Student: The target is the DUF3303 domain-containing protein from Desulfobacterales bacterium SG8_35_2.

Target sequence: MLFLCYWELNENMPSIQHMGVAKMLTEAGLFPPPGVEMIRFDKTPSNWGVTVFKADSVEAATSLIGMWRVAAPGFFKKVKMSPAMPVKESAALGAKLYKSIKEAEAQMKQKEAAPAK

Starting nanobody, numbered sequentially: QVQLQESGGGLVQPGGSLRLSCAASGDISSINLMGWYRQSPGKQRELVATIINQRTTYHVYSVKGRFTISRENAKNAWYLQMNSLKPEDTGVYYCHAASISRPSSWGQGTQVTVSS

The two are predicted to dock like this:
Amino acid sequence: MLFLCYWELNENMPSIQHMGVAKMLTEAGLFPPPGVEMIRFDKTPSNWGVTVFKADSVEAATSLIGMWRVAAPGFFKKVKMSPAMPVKESAALGAKLYKSIKEAEAQMKQKEAAPAK
Amino acid sequence: QVQLQESGGGLVQPGGSLRLSCAASGDISSINLMGWYRQSPGKQRELVATIINQRTTYHVYSVKGRFTISRENAKNAWYLQMNSLKPEDTGVYYCHAASISRPSSWGQGTQVTVSS
């Protein structure tokens, strides 16, 4: 399952401490968590970033950010994470749903004796 | 600095139990991870379990439900209770302390051997 995660670092924590937390978690074997395949892990000069990943469960996805929060309370100013689908797959789903609605409408018109108006 | 000393290793039959102890000396107030690693022959040292910020426990999948990491509030020590031991648990067990601002500290290791 694909997930998108937006995060902002807490600017009250100096950048050297952000680096120290990252080093500690990675060397300890706590990041990335089991059940996660990292696709993107990008930080901007403005102390926000994105993580794009696949996870086997919501528990695994939650652990991606949760380990940082547990190890370093206040590390993030903001986190927003959601499961997602590629735009191509979303478009295909929309087309399928539209077709199902149109088929149901046609069946209702056939079962009713009154003309559609 | 923090200095670490392990104890409690030994020889045990499969299905048996051991309790490892890690005694820490020095300033432990800044420690963010209090943990246990193990190294089997011919393999790299791997995480077994850790206590995060003296509160939250984490166990790797292969030991979850069989091993329990713990600490005592009044003591500079943490423990690994190892139940339902298997031959694949054989190795040298190291206690570990890490902080955000300082390098990791390691004990000297204690041997655990699980065999008939």

Nothing here is measured; the structures and all effects on binding are a model's predictions.

What happens with I100L in the binder? I100, in CDR3, rests against the target's G20, V21 and M24.

Tutor: It is predicted to be very harmful, and the variant has no reliable pose from which to read contacts. Leucine is as large and hydrophobic as isoleucine but branches one carbon farther out, so this stretch of target helix probably selects for shape.

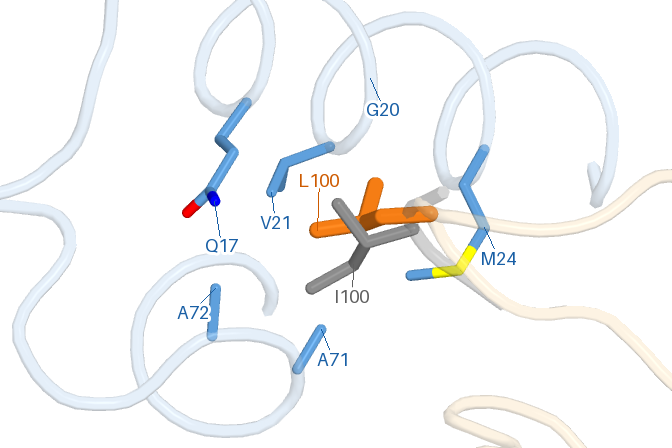
I100L is laid onto the earlier pose near target G20, V21 and M24, with the old side chain gray, the new one orange and target residues blue. Only one of the repeated predictions is pictured each time, with dashes for its possible hydrogen bonds; the text goes by what most predictions agree on, which may be fewer bonds.

Student: What about L33Y/N53D/A98P/I100Q? Besides I100, this changes L33 in CDR1, which touches target M24 and L30, and A98 in CDR3, which also touches M24. N53 in CDR2 hydrogen-bonds to the backbone of target V70 and A71.

Tutor: The modelled interaction gets much weaker, with no dependable placement of the nanobody. Aspartate lacks asparagine's side-chain hydrogen-bond donor, and three residues around target M24 change at once. Any of these could be responsible.

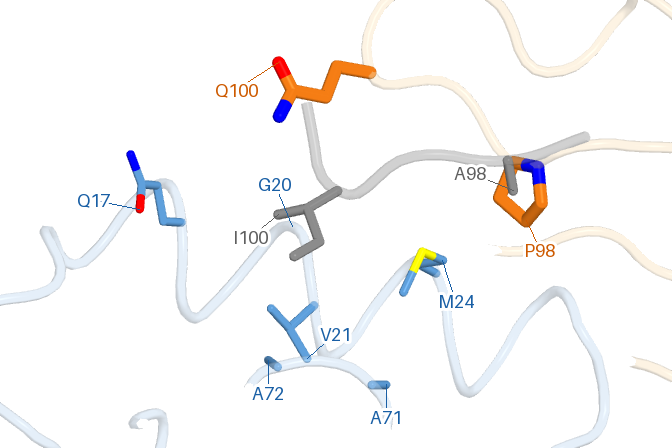
I100Q and A98P are overlaid on the earlier pose beside target G20, V21 and M24.

Student: And I52Y/N53M/T56I/I100N? In CDR2, I52 lies against target V70 and A71, N53 bonds to their backbone, and T56 touches V70.

Tutor: This is expected to hurt badly, and no trustworthy complex emerges. Methionine cannot replace the amide's hydrogen bonds, tyrosine may crowd position 52, and asparagine puts a polar group against a greasy patch. Their effects cannot be separated.

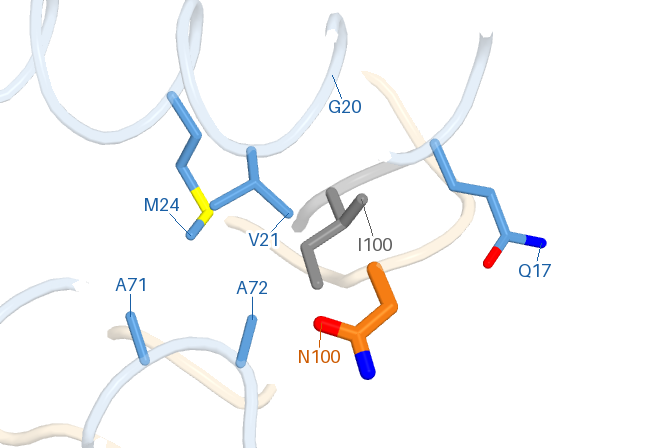
I100N is placed on the earlier pose next to target G20, V21 and M24.

Student: How does N32D/T50V/Y58D/S99V fare? N32 in CDR1 contacts target M24, which S99 in CDR3 only grazes. In CDR2, T50 meets target L30, and Y58 covers both L30 and M67.

Tutor: It is computed to be strongly unfavorable, and its pose is uncertain. One plausible cause is Y58D, which trades an aromatic ring for a short, charged group beside two hydrophobic target residues, but the other mutations may contribute.

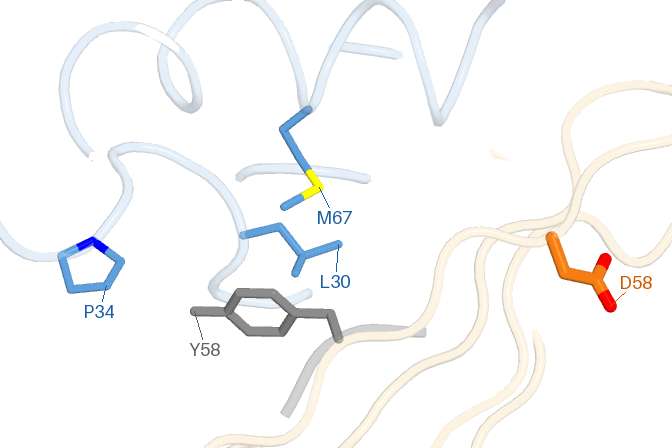
Y58D is superimposed on the earlier pose with target L30, P34 and M67.

Student: What does R102G do? R102 is in CDR3 and has no lasting contact with the target.

Tutor: It is predicted to be beneficial, and this variant becomes the running best. Glycine makes no lasting contact either, and binder N53 stops packing against target A71, so the contacts don't explain the gain. Removing a charge or freeing the loop's backbone might matter.

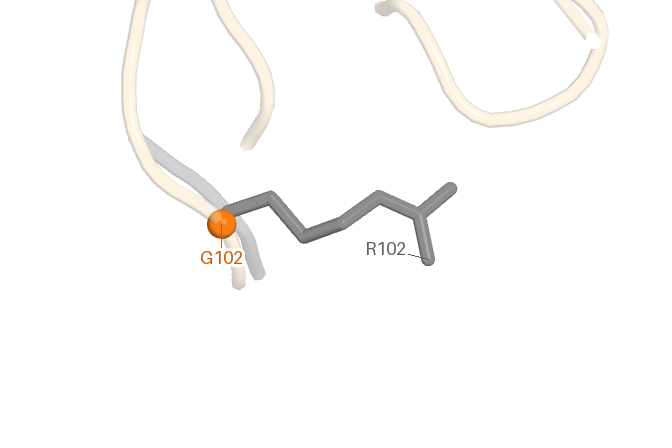
R102G is shown with no target residue near enough to draw.

Student: With G102 carried forward, what about I100F, at the isoleucine facing target G20, V21 and M24?

Tutor: The prediction is strongly deleterious, with no convincing pose. Target G20 has no side chain, which lets the binder come close to the helix, and a rigid ring may be too bulky for that approach.

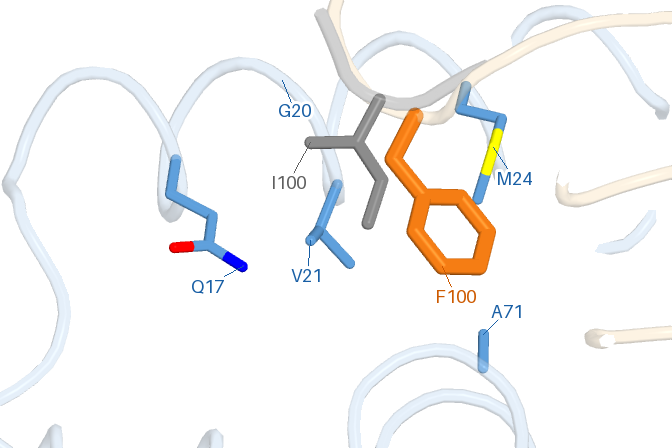
I100F is laid onto the earlier pose among target G20, V21 and M24.

Student: And I100M, against the same three target residues?

Tutor: That is expected to hurt, though less severely. Methionine still reaches target V21 and M24 but loses G20. Its flexible chain may adapt better than leucine or phenylalanine, while all three lack isoleucine's branch close to the backbone.

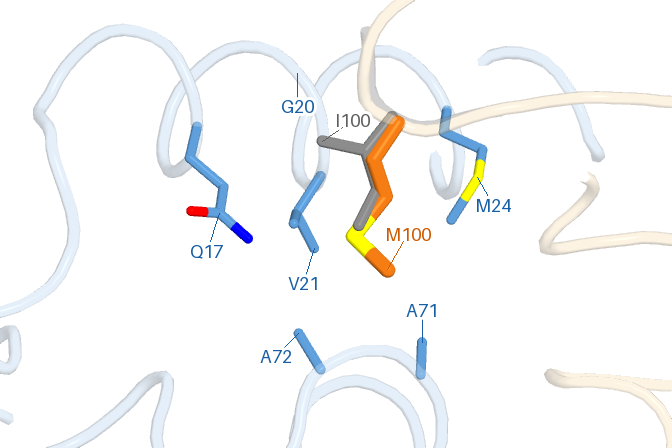
I100M appears beside target G20, V21 and M24.

Student: What comes of S99Y, where the serine only brushes target M24?

Tutor: The modelled interaction gets stronger, so Y99 joins G102 in the running best. Tyrosine also makes only glancing contact with M24, while binder N53 regains its packing against target A71. The benefit may be indirect, perhaps through how CDR3 sits.

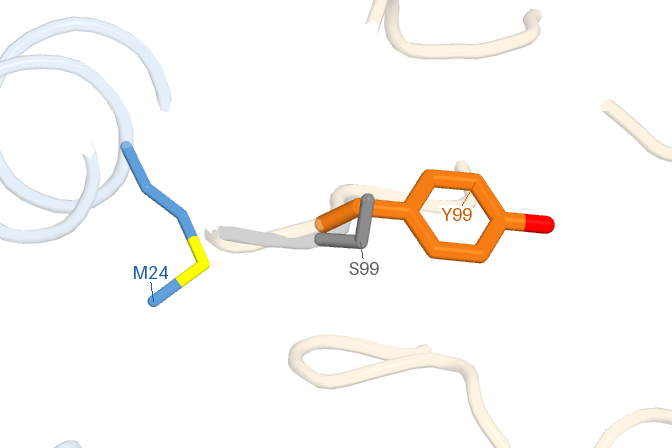
S99Y is shown with target M24.

Student: How about T56V? The threonine leans on target V70.

Tutor: It is predicted to be neutral, and the running best keeps T56. Valine holds the same contact. The two side chains have nearly the same shape, which suggests that the hydroxyl contributes little here.

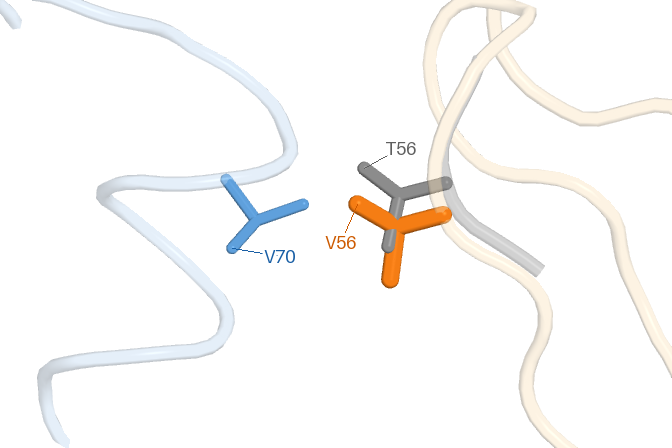
T56V is drawn next to target V70.

Student: What about N32R/T56V/T57P/S101L? N32 touches target M24 and T56 touches target V70, while T57 in CDR2 and S101 in CDR3 have no consistent partner.

Tutor: Together they are computed to be favorable, and all four enter the running best. R32 keeps target M24, adds packing against A71 and hydrogen-bonds to its backbone. L101 reaches target I16 and Q17, V56 stays on V70, and P57 makes no regular contact. Elsewhere, binder I52 gains target M67, binder N53 loses its bond and packing with target A71, and binder I100 loses target M24.

Arginine's long stem can lie against methionine while its tip donates a hydrogen bond, and leucine extends the interface along the helix. Both are plausible contributors, but neither is isolated here.

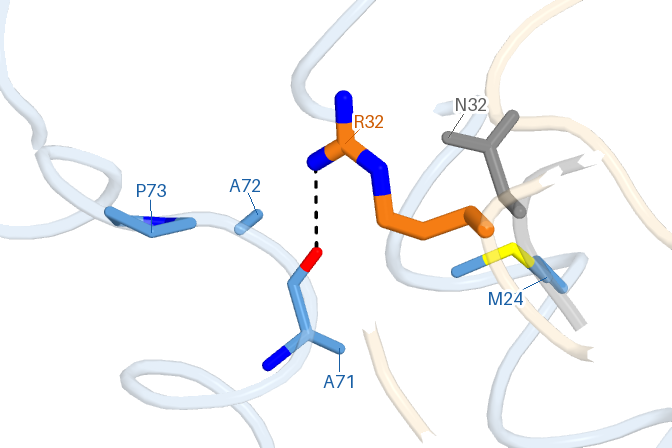
N32R is shown among target M24, A71, A72 and P73.

Student: From there, what does R32Y/I52F/A98S/Y99R do? R32 bridges target M24 and A71, and I52 sits among target L30, M67, V70 and A71. A98 touches target M24, which Y99 skims.

Tutor: It is predicted to be highly deleterious, and the nanobody cannot be placed reliably. Phenylalanine may overfill the space around position 52, and tyrosine may fail to reproduce arginine's bond to the backbone. The two CDR3 mutations could also play a part.

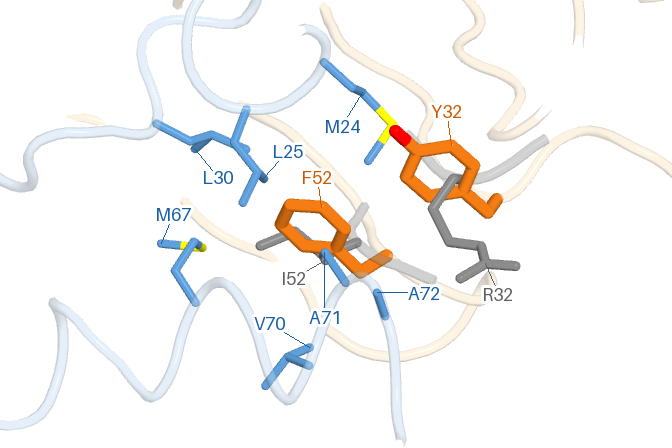
I52F and R32Y are overlaid on the earlier pose near target M24, L30, M67, V70 and A71.

Student: And R32L alone, replacing the arginine that contacts target M24 and bonds to A71?

Tutor: The modelled interaction becomes far weaker. The nanobody adopts a different pose, with L32 against target I16, G20 and K23. Leucine's side chain cannot hydrogen-bond, so a polar group here, whether arginine or the original asparagine, may help set the orientation.

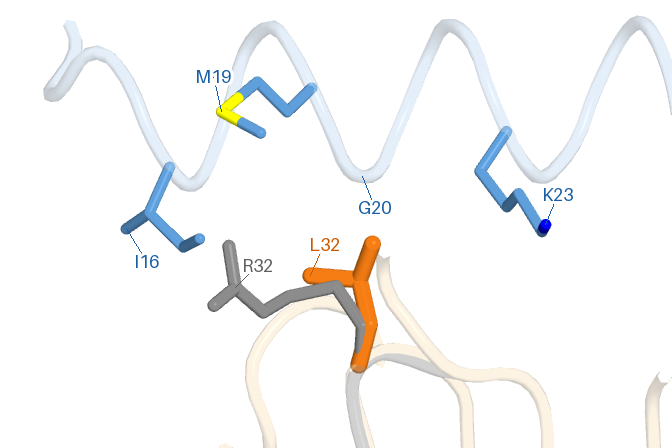
R32L is shown near target I16, G20 and K23, with the old binder laid onto the new pose.

Student: What if R32N/V56T/Y99S/G102R restores four starting residues? R32 holds target M24 and A71, V56 meets target V70, Y99 grazes target M24, and G102 has no stable contact.

Tutor: That is expected to hurt a great deal. N32 touches only target M24, and the other three positions keep their contact patterns. Binder N53 and I100 recover packing on target A71 and M24 respectively, but binder I52 and Y58 both lose target M67, and binder L101 loses target Q17. Apparently P57 and L101 cannot sustain the improvement by themselves.

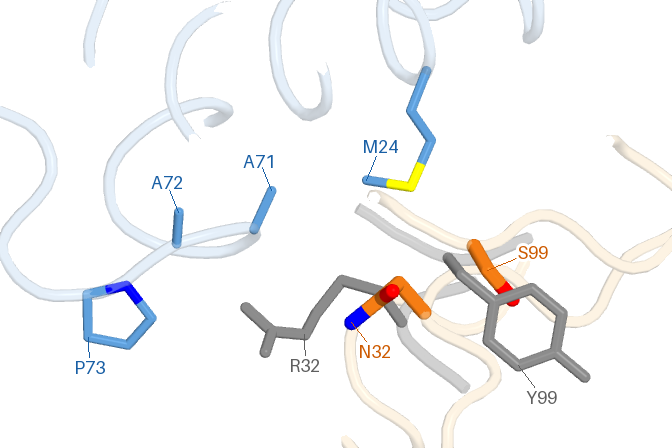
R32N and Y99S are drawn with target M24, A71, A72 and P73.

Student: How does I52M fare, given that the isoleucine touches target L30, M67, V70 and A71?

Tutor: It is computed to be very unfavorable. Methionine retains only V70 and A71. The losses spread, as binder R32, L47 and Y58 stop packing against target A71, L30 and M67 respectively. A compact, branched side chain probably fills this site in a way that also seats its neighbors.

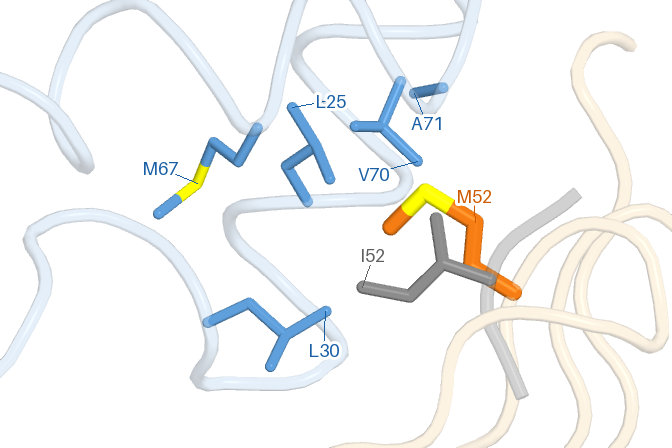
I52M is shown among target L30, M67, V70 and A71.

Student: What about I52L, facing those same four target residues?

Tutor: This is also predicted to be very harmful, and it yields no credible pose. Being hydrophobic and branched seems insufficient. As at position 100, where the branch falls probably matters.

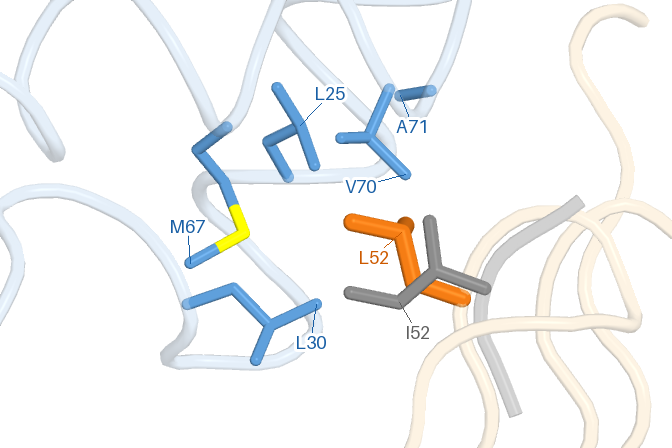
I52L appears with target L30, M67, V70 and A71.

Student: And N53D/V56F/I100G/L101I? N53 bonds to the backbone of target V70, which V56 also touches. I100 lies on target Q17, G20 and V21, and L101 on target I16 and Q17.

Tutor: The modelled interaction weakens sharply, leaving no reliable arrangement to inspect. Glycine removes the side chain at a sensitive position and aspartate removes a hydrogen-bond donor. Both are likely costs, though the blame cannot be divided among the four.

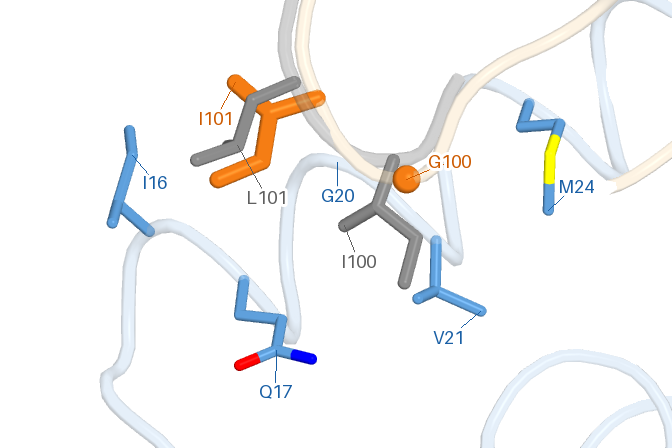
I100G and L101I are shown beside target I16, Q17, G20 and V21.

Student: Which design is best overall?

Tutor: The one carrying N32R/T56V/T57P/S99Y/S101L/R102G. Its predicted interaction is far better than that of the starting nanobody, with moderate confidence in the modelled interface.

Final sequence: QVQLQESGGGLVQPGGSLRLSCAASGDISSIRLMGWYRQSPGKQRELVATIINQRVPYHVYSVKGRFTISRENAKNAWYLQMNSLKPEDTGVYYCHAAYILGPSSWGQGTQVTVSS

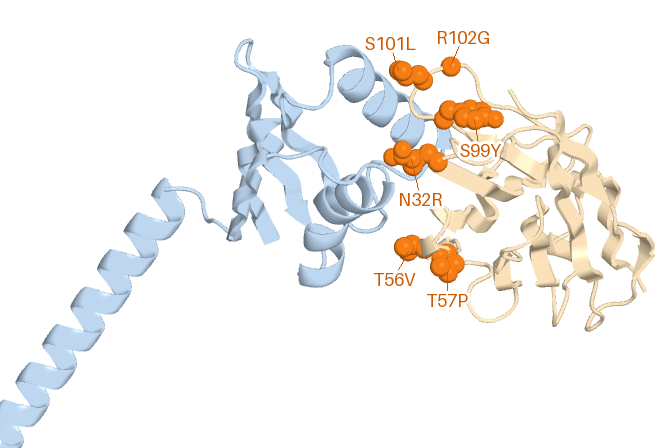
The whole final complex has the target in pale blue and the binder in pale orange, with side chains that differ from the start as orange spheres.

Student: So what does this target want from a binder?

Tutor: The predictions favor closely fitted hydrophobic contacts, with isoleucine at two binder positions: 52, against target L30, M67, V70 and A71, and 100, against target Q17, G20 and V21. Around them, binder L33 and A98 cover target M24, while binder L33, L47, T50 and Y58 surround target L30, though none of these is varied alone.

The hydrogen bonds go to the target's backbone, from binder R32 to A71, N53 to V70 and framework Y37 to A28, so donors appear to suit those positions. The predictions also favor Y99 and G102, for reasons the contacts leave unclear, and L101 and P57 as part of a group. Position 56 accepts threonine or valine.

They disfavor leucine at 32 and even conservative replacements of either isoleucine. Combinations that put aspartate at 53 or 58 are also expected to hurt, although that evidence is less direct.